Student: The target is an archaeal Hsp20/alpha crystallin family protein: MPENEASASSDSTEIMAKKQGDKSLAEKSQEIWYRVHPRHSFDFDAKAGEFHVVFELPGVPRENITLKVLPTMYDLRARREHTLFTATHYFPYEVDVDQVEAKYEEGLLTIKGAFKDKLADAVNIKLE

The starting antibody Fv, with each chain numbered sequentially: VH: EVQLVESGGGLVQPGGSLRLSCAASGFTFGIYFMHWVRQAPGKGLEWVARILATLSITNYADSVKGRFTISADTSKNTAYLQMNSLRAEDTAVYYCARMDWKSFDTLFEYWGQGTLVTVSS VL: DIQMTQSPSSLSASVGDRVTITCRASQDISNLLAWYQQKPGKAPKLLIYSASSLQSGVPSRFSGSGSGTDFTLTISSLQPEDFATYYCQQRYSLPYTFGQGTKVEIK

In silico complex, binder last:
Amino acid sequence: MPENEASASSDSTEIMAKKQGDKSLAEKSQEIWYRVHPRHSFDFDAKAGEFHVVFELPGVPRENITLKVLPTMYDLRARREHTLFTATHYFPYEVDVDQVEAKYEEGLLTIKGAFKDKLADAVNIKLE
Amino acid sequence: EVQLVESGGGLVQPGGSLRLSCAASGFTFGIYFMHWVRQAPGKGLEWVARILATLSITNYADSVKGRFTISADTSKNTAYLQMNSLRAEDTAVYYCARMDWKSFDTLFEYWGQGTLVTVSS
Amino acid sequence: DIQMTQSPSSLSASVGDRVTITCRASQDISNLLAWYQQKPGKAPKLLIYSASSLQSGVPSRFSGSGSGTDFTLTISSLQPEDFATYYCQQRYSLPYTFGQGTKVEIK
């Protein structure tokens, strides 16, 4: 979001001026001043076909976290007041989205899942 | 700067116990897999154990299962290896290492300098 | 467990020589293979990951190749600081396993 578009001009919010400041306060509380890539770790086991991702999202309320997962990638957005944590990462192998689990506790988001295919099940193709 | 410092090595008799520490600095260690890798004198490297403290995940090499326990204290930024029922073949320099990731792989980029454990009668 | 076999176990070479070290896995490990350099009294140092990707700060004279079961580390022009022991390591599955090492000595 452009910071200048912050519609932060309270003078232009004519509806807010007519009623109560609560809507104006809520709008200003949602302005993003900083976009940050959160610290995280990634690991996987190719034989088991399993992976883990852990994100540090200090101070983010659970309701402000959006995690979207496709077989090839995930998109994370997490807002702490005026700070937006974002991450968009590709998986090394296609993921079975039905096996993805996520848990958030004490500022840590953990994502666990499985790949659709295990390399252990792959067939070697003889070259001619 | 990422630093790993092992301590707690020494001389111990067979059947004895020893606890190794890996003190980490320069990073918050709880979201990284921390590993122990050992090297017997004049020999190659052998993976021993790992821990991911935030998910309580541990894994062990078969040669140490049931005898060694890896643990962590995130408030002290330190991993531990409790070694019980020690045998002569456990004599080695014990390294701790942080598992890092790059693109689509994981690897051991940061290692401590190691601590020597000697199991001898 | 996946066994990693290095060849040769040692070699002697002169500065400027091209050096080749091989590593064979007991089963297909895709490209999930790393190479480490170790000097006496020091911890291992990562050189190559994913079979052929050069770690940051490692000189370009080091290169890796291979996939599946057969892998190669090449030093195109050996330098005095390259005399060390080299290890391959699979990260395909636990337990992670290392080759027995290849000692590169000065001729």
């Amino acid at each position: 979001m452009p910071e200048n578009e912050a519609s932060a001009s309270s003078d232009s919010t004519e509806i807010m001026a007519k009623k109560q400041g609560d809507k104006s306060l809520a709008e200003k509380s949602q302005e993003i001043w900083y976009r940050v890539h959160p610290r995280h770790s990634f690991d996987f086991d190719a034989k088991a076909g399993e992976f883990h991702v852990v994100f540090e999202l200090p101070g983010v309320p659970r309701e402000n976290i959006t995690l979207k997962v496709l077989p090839t990638m995930y998109d994370l957005r997490a807002r702490r007041e005026h700070t937006l944590f974002t991450a968009t990462h590709y998986f090394p192998y296609e993921v079975d989205v039905d096996q993805v689990e996520a848990k958030y506790e004490e500022g840590l988001l953990t994502i666990k899942g499985a790949f659709k295919d295990k390399l252990a099940d792959a067939v070697n193709i003889k070259l001619e | 700067e990422v630093q790993l410092v092992e301590s707690g090595g020494g001389l111990v008799q067979p059947g004895g116990s020893l606890r190794l520490s890996c003190a980490a600095s320069g990073f918050t260690f709880g979201i990284y897999f921390m590993h122990w890798v050992r090297q017997a004198p004049g020999k190659g490297l052998e993976w021993v154990a790992r821990i991911l403290a935030t998910l309580s995940i541990t894994n062990y090499a078969d040669s140490v299962k049931g005898r060694f326990t890896i643990s962590a204290d995130t408030s002290k930024n330190t991993a531990y290896l409790q070694m019980n029922s020690l045998r002569a073949e456990d004599t080695a320099v014990y390294y701790c290492a942080r598992m890092d990731w790059k693109s689509f792989d994981t690897l051991f980029e940061y290692w401590g300098q190691g601590t020597l454990v000697t199991v001898s009668s | 467990d996946i066994q990693m076999t290095q060849s040769p176990s040692s070699l002697s070479a002169s500065v400027g020589d091209r050096v080749t070290i091989t590593c064979r896995a007991s089963q297909d490990i895709s490209n999930l293979l790393a190479w480490y350099q170790q000097k006496p009294g020091k911890a291992p140092k990562l050189l190559i990951y994913s079979a052929s990707s050069l770690q940051s700060g490692v000189p370009s004279r080091f290169s890796g190749s291979g996939s599946g079961t057969d892998f190669t580390l090449t030093i195109s022009s050996l330098q005095p600081e390259d005399f060390a022991t080299y290890y391959c390591q699979q990260r395909y599955s636990l337990p992670y396993t290392f080759g027995q090492g290849t000692k590169v000595e000065i001729k």

Tutor: Every structure and effect on binding here is a computed prediction, not a measurement.

Student: The first design is heavy p.Thr54Leu/p.Trp101Ile/p.Asp105Phe with light p.Tyr92Gln. Heavy Thr54 touches target Leu108, heavy Trp101 covers target His40 to Phe42, and heavy Asp105 grazes target Phe44. Light Tyr92 meets target Ala46, Lys47, Leu119 and Ala120. Is this predicted to improve on the start, our baseline?

Tutor: No, it is a large step backward. The variant cannot be placed reliably on the target. Removing two well-engaged aromatic rings is a plausible cause.

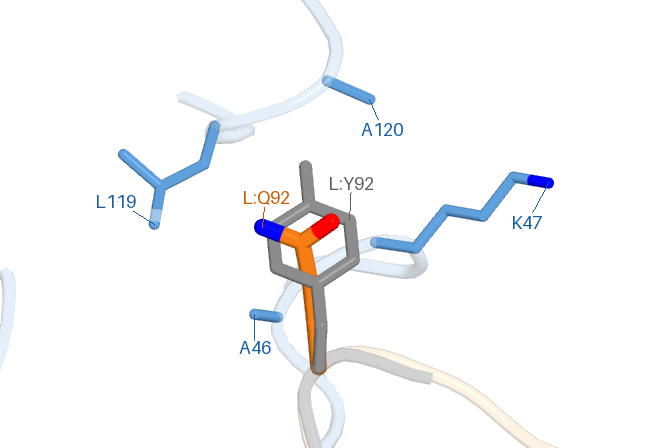
Light p.Tyr92Gln on the earlier pose, with the old side chain gray, the new one orange, and target Ala46, Lys47, Leu119 and Ala120 blue. Only one of the repeated predictions is pictured each time, with dashes for its possible hydrogen bonds; the description keeps to bonds found in a majority of the models.

Student: Take heavy p.Ile31Leu/p.Leu55Ala/p.Ser103Gly with light p.Ser30Asp. Heavy Ile31 lies against target His40, Val54 and Glu56, heavy Leu55 against target His52, Val54 and Thr110, and heavy Ser103 has no lasting contact. Light Ser30 grazes target Leu119. Does predicted binding improve?

Tutor: Yes, and this becomes the baseline. Heavy Leu31 reaches target Arg39 and Phe55 while keeping a backbone hydrogen bond to Ser41, and light Asp30 hydrogen-bonds to target Tyr93. These gains may outweigh the packing that heavy Ala55 gives up.

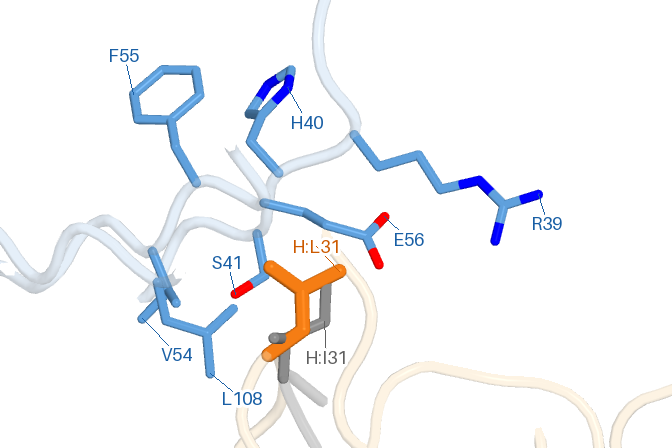
Heavy p.Ile31Leu beside target Arg39, His40, Val54 and Phe55.

Student: Assume heavy p.Leu31Lys/p.Tyr32Leu/p.Leu52Ala with light p.Tyr92Leu. Heavy Leu31 occupies that patch, heavy Tyr32 and Leu52 touch target Ser41 and Val54 respectively, and light Tyr92 holds target Ala46 and Lys47. Is binding predicted to drop?

Tutor: Yes, steeply, and no reliable binding arrangement emerges. Lysine would bring a positive charge near target Arg39 while the other edits reduce packing surface, so several causes are possible.

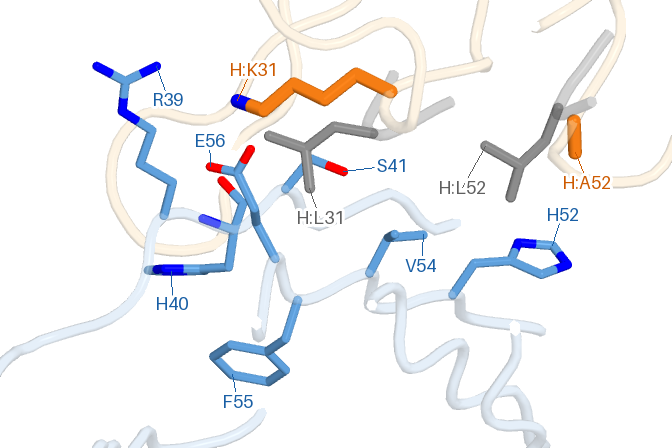
Heavy p.Leu31Lys/p.Leu52Ala on the earlier pose, with target Arg39, His52, Val54 and Phe55.

Student: What about heavy p.Phe108His with light p.Tyr96Trp? Heavy Phe108 makes no stable contact, and light Tyr96 only brushes target Asp43 and Phe44. Is an improvement predicted?

Tutor: Yes, an improvement, so both edits carry forward. Light Trp96 rests against target Asp43. Heavy Trp101 leaves target His40 but gains Phe44 and a backbone hydrogen bond with Phe42. The larger light-chain ring may settle the loops against this strand, though heavy His108, still out of contact, could act indirectly.

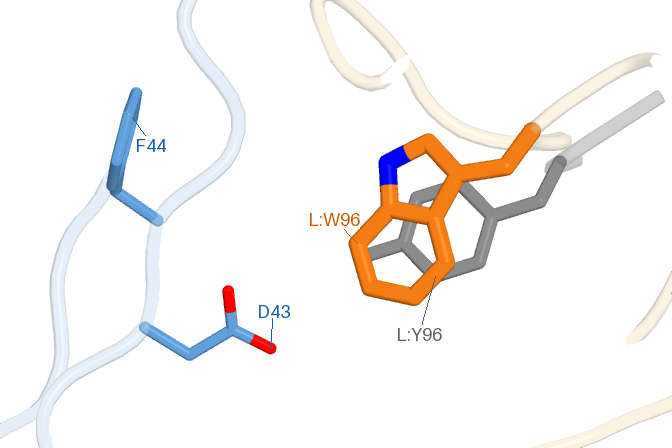
Light p.Tyr96Trp beside target Asp43 and Phe44.

Student: Consider heavy p.Lys102Thr with light p.Tyr92Trp. Heavy Lys102 hydrogen-bonds to the backbone of target His40, and light Tyr92 touches target Ala46, Lys47 and Leu119. Does modelled binding improve?

Tutor: No, it worsens. Heavy Thr102 merely grazes target His40. Light Trp92 keeps the backbone bonds to target Ala46 and Lys47 but trades Leu119 for Tyr93. The bulkier ring may fit less well, although the two edits' effects cannot be separated.

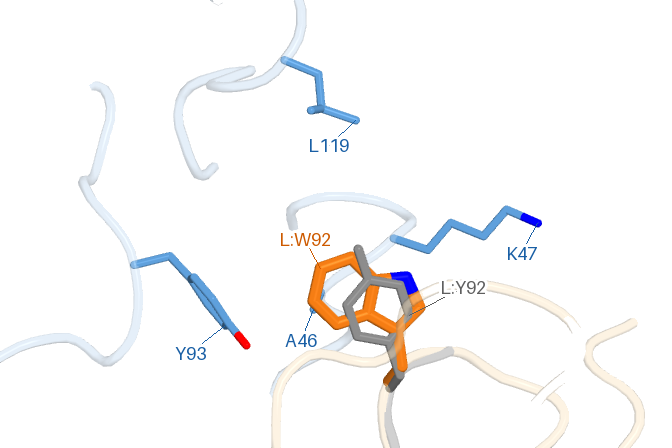
Light p.Tyr92Trp with target Ala46, Lys47, Tyr93 and Leu119.

Student: Suppose heavy p.Leu52Val comes with light p.Tyr92Arg. Heavy Leu52 leans on target Val54, and light Tyr92 has those same contacts. Is binding predicted to fall?

Tutor: Yes, sharply. Heavy Val52 touches target His52 instead, and light Arg92 retains only target Ala46. Valine is probably too short for the old contact, and flexible arginine a poor substitute for a flat ring.

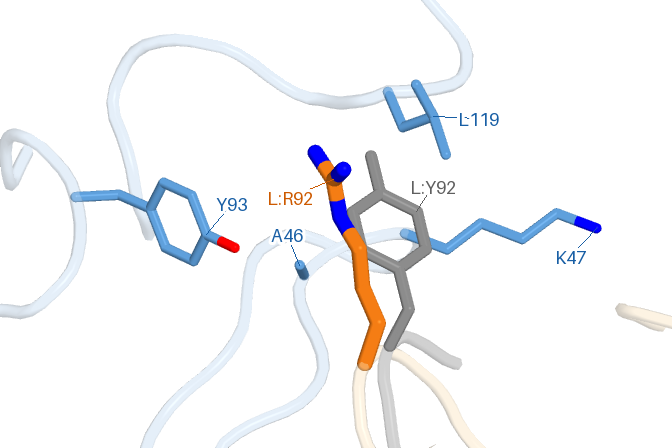
Light p.Tyr92Arg with target Ala46, Lys47, Tyr93 and Leu119.

Student: In heavy p.Leu31Val/p.Phe104Leu, the old leucine touches target Arg39, His40, Val54 and Phe55, and the phenylalanine target Phe44 and Pro92. Is this predicted to beat the baseline?

Tutor: No, it is a step backward. Heavy Val31 keeps its backbone bond but packs only against target Val54 and Leu108, while heavy Leu104 shifts to target Phe42 and Phe91. Both side chains shrink, and the lost reach may be the cost.

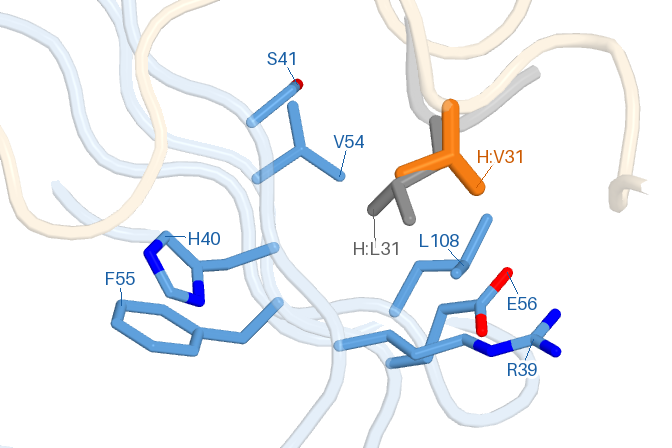
Heavy p.Leu31Val among target Arg39, Val54, Phe55 and Leu108.

Student: With heavy p.Lys102Asp/p.Asp105Leu, the old lysine bonds to target His40 and the old aspartate has no lasting contact. Does predicted binding improve?

Tutor: Yes, giving a new baseline. Heavy Leu105 nestles against target Phe42 and Pro92, and heavy Phe104 moves over to target His37 and His89. Heavy Asp102 hardly touches the target. Covering a hydrophobic patch with leucine probably helps, and the lysine's hydrogen bond appears dispensable here.

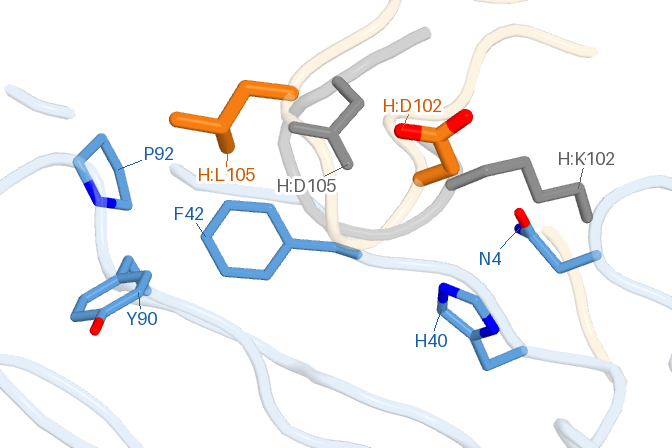
Heavy p.Lys102Asp/p.Asp105Leu with target His40, Phe42, Tyr90 and Pro92.

Student: Assume heavy p.Leu31Phe/p.Leu105Tyr, replacing the leucines at the target's Val54 and Phe42 patches respectively. Is binding predicted to drop?

Tutor: Yes, it drops. Heavy Tyr105 keeps its patch and adds a hydrogen bond to the backbone of target Tyr90. However, heavy Phe31 loses target Arg39, His40, Phe55 and the Ser41 bond, which may outweigh that gain.

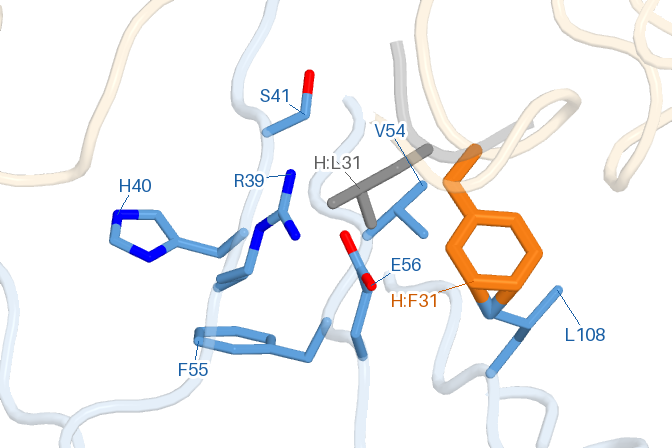
Heavy p.Leu31Phe among target Ser41, Val54, Glu56 and Leu108.

Student: Now heavy p.Tyr32Met with light p.Asp30Tyr. Heavy Tyr32 touches target Ser41, and light Asp30 bonds to target Tyr93. Is an improvement expected?

Tutor: No, a large setback. Heavy Met32 still touches target Ser41, but light Tyr30 turns to target Leu119, and light Leu32 also loses target Tyr93. Light-chain bonds to target Asp45 and Lys47 vanish too, suggesting that this chain sits less well.

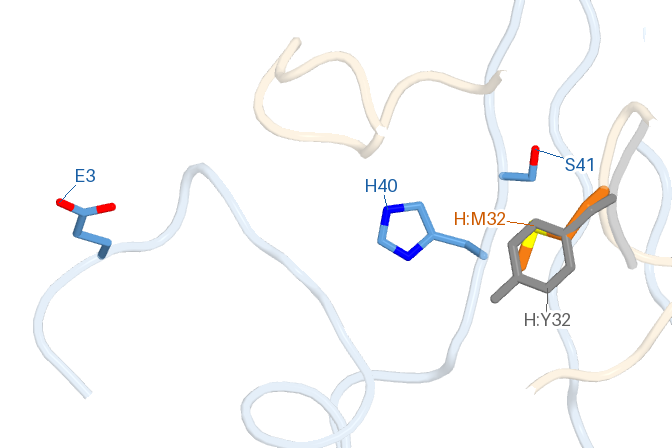
Heavy p.Tyr32Met beside target Glu3, His40 and Ser41.

Student: Take heavy p.Leu31Phe/p.Tyr32Arg/p.Gly103Thr/p.Phe104Leu. In order, the old residues engage the target's Val54 patch, Ser41, His40 through a backbone bond, and His37 with His89. Does predicted binding improve?

Tutor: No, it gets much worse. Heavy Phe31 misses target Phe55, and heavy Leu104 loses steady contact, though heavy Thr103 adds packing. Heavy Arg32 bonds to target His40 but sits near target Arg39, where the like charges probably repel.

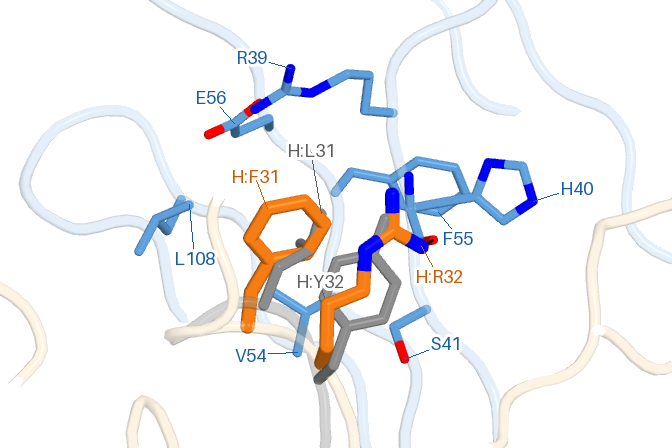
Heavy p.Leu31Phe/p.Tyr32Arg with target Arg39, His40, Ser41 and Phe55.

Student: Assume heavy p.Leu31Tyr/p.Tyr110Lys. The leucine fills the patch around target Val54, while heavy Tyr110 has no stable contact. Is binding expected to weaken?

Tutor: Yes, it weakens. Heavy Tyr31 lies against target Val54, Glu56 and Leu108 without the Ser41 bond, and heavy Lys110 stays out of contact. Like phenylalanine and valine, tyrosine misses target Phe55, suggesting that shape matters more than bulk.

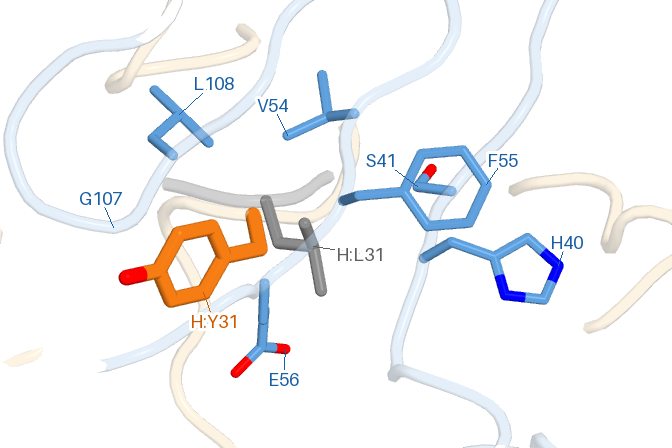
Heavy p.Leu31Tyr among target Val54, Phe55, Glu56 and Leu108.

Student: In heavy p.Leu52Lys/p.Leu105Pro, the first leucine touches target Val54 and the second target Phe42 and Pro92. Is this predicted to improve on the baseline?

Tutor: No, it falls far behind. Heavy Lys52 gains a salt bridge with target Asp43 and hydrogen bonds to target Ser41 and His52, but heavy Pro105 loses its patch. The polar bonds may not repay stripping water from lysine, and proline may distort the loop.

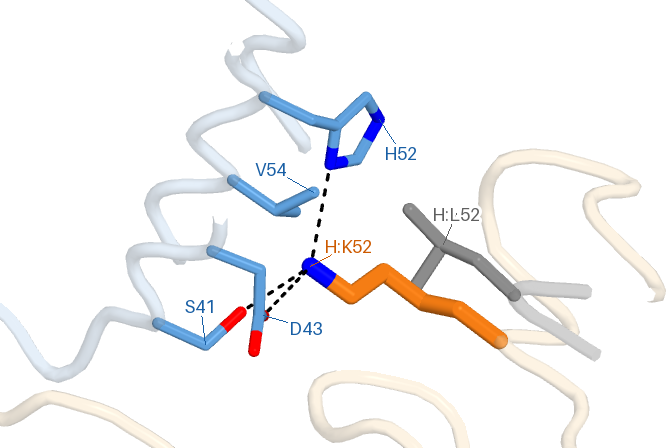
Heavy p.Leu52Lys with target Ser41, Asp43, His52 and Val54.

Student: Consider heavy p.Thr28Tyr/p.Phe104Val/p.Leu105Tyr with light p.Leu32Ile. Heavy Thr28 bonds to target Glu56, heavy Phe104 touches target His37 and His89, and heavy Leu105 covers target Phe42 and Pro92. Light Leu32 meets target Phe44 and Tyr93. Does modelled binding improve?

Tutor: No, it worsens. Heavy Tyr28 trades the hydrogen bond for contact with target Leu108. Heavy Val104 takes over target Phe42 and Pro92, while heavy Tyr105 just brushes target Tyr90. Light Ile32 keeps both partners, so the heavy edits seem likelier causes.

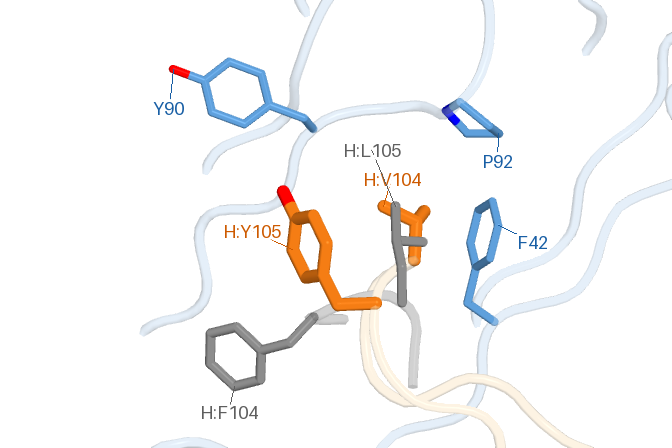
Heavy p.Phe104Val/p.Leu105Tyr, with the old binder laid onto the new pose, beside target Phe42, Tyr90 and Pro92.

Student: Assume heavy p.Gly103Thr/p.Phe104Tyr/p.Tyr110Phe with light p.Leu94Asp. The backbones of heavy Gly103 and light Leu94 bond to target His40 and Asp45 respectively. Heavy Phe104 touches target His37 and His89, and heavy Tyr110 has no steady partner. Is binding predicted to drop?

Tutor: Yes, greatly. Light Asp94 loses the backbone bond and sits near target Asp45, which probably repels it. Heavy Thr103 bonds to target His89 instead, heavy Tyr104 loses target His37, and heavy Phe110 remains uninvolved.

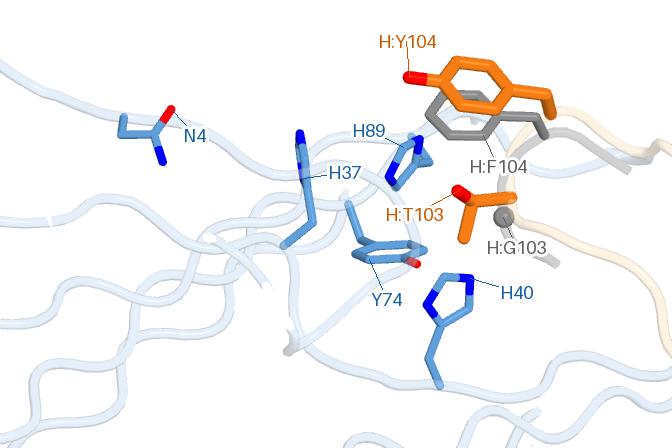
Heavy p.Gly103Thr/p.Phe104Tyr with target His37, His40 and His89.

Student: In heavy p.Met34Ile/p.Glu109Ser, neither old residue has a lasting target contact. Is an improvement predicted?

Tutor: Yes, an improvement, and both edits stay. Neither new residue engages the target, so the contacts do not explain the gain.

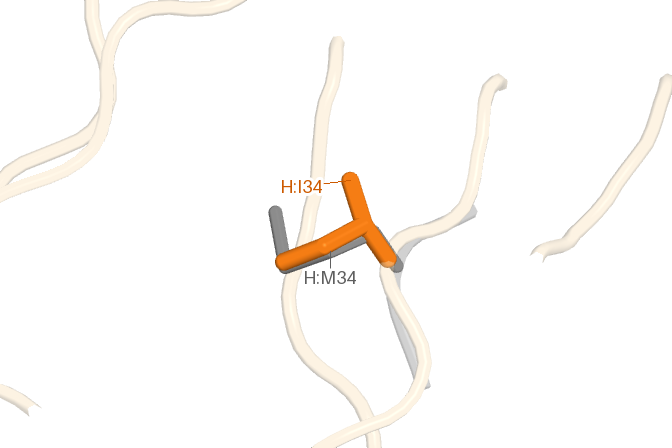
Heavy p.Met34Ile, with no target residue near enough to draw.

Student: Which design is best overall?

Tutor: That last one, predicted to be far better than the start, with a confidently modelled interface. It carries heavy p.Ile31Leu/p.Met34Ile/p.Leu55Ala/p.Lys102Asp/p.Ser103Gly/p.Asp105Leu/p.Phe108His/p.Glu109Ser and light p.Ser30Asp/p.Tyr96Trp.

Its sequence: VH: EVQLVESGGGLVQPGGSLRLSCAASGFTFGLYFIHWVRQAPGKGLEWVARILATASITNYADSVKGRFTISADTSKNTAYLQMNSLRAEDTAVYYCARMDWDGFLTLHSYWGQGTLVTVSS VL: DIQMTQSPSSLSASVGDRVTITCRASQDIDNLLAWYQQKPGKAPKLLIYSASSLQSGVPSRFSGSGSGTDFTLTISSLQPEDFATYYCQQRYSLPWTFGQGTKVEIK

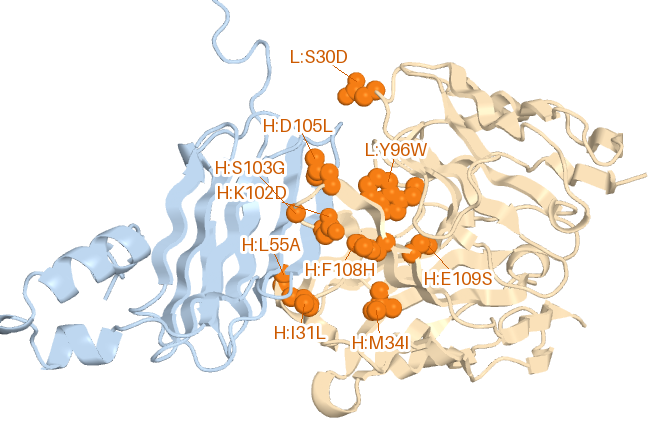
The whole final complex, target pale blue and binder pale orange, with side chains that differ from the start as orange spheres.

Student: What does this target want from a binder?

Tutor: The predictions favor backbone hydrogen bonds along target His40 to Lys47, flanked by hydrophobic packing. Because the edits come in groups, each single-position preference is an inference.

On the heavy chain, they favor leucine at 31 for target Val54 and Phe55, at 52 for target Val54, and at 105 for target Phe42 and Pro92. Aromatic heavy Tyr32, Trp101 and Phe104 cover target Ser41, Phe42 with Phe44, and His37 with His89 respectively. Small heavy Gly103 bonds to target His40, and heavy Arg50 pairs with target Asp43.

On the light chain, they favor Tyr92 against target Ala46 and Lys47, Trp96 against target Asp45, and Asp30 as a hydrogen-bond partner for target Tyr93.

They disfavor shorter, aromatic or charged replacements for heavy Leu31, tyrosine or proline at heavy 105, and replacing heavy Tyr32, Leu52 or Phe104 or light Tyr92. They also argue against placing a positive charge beside target Arg39 or a negative one beside target Asp45.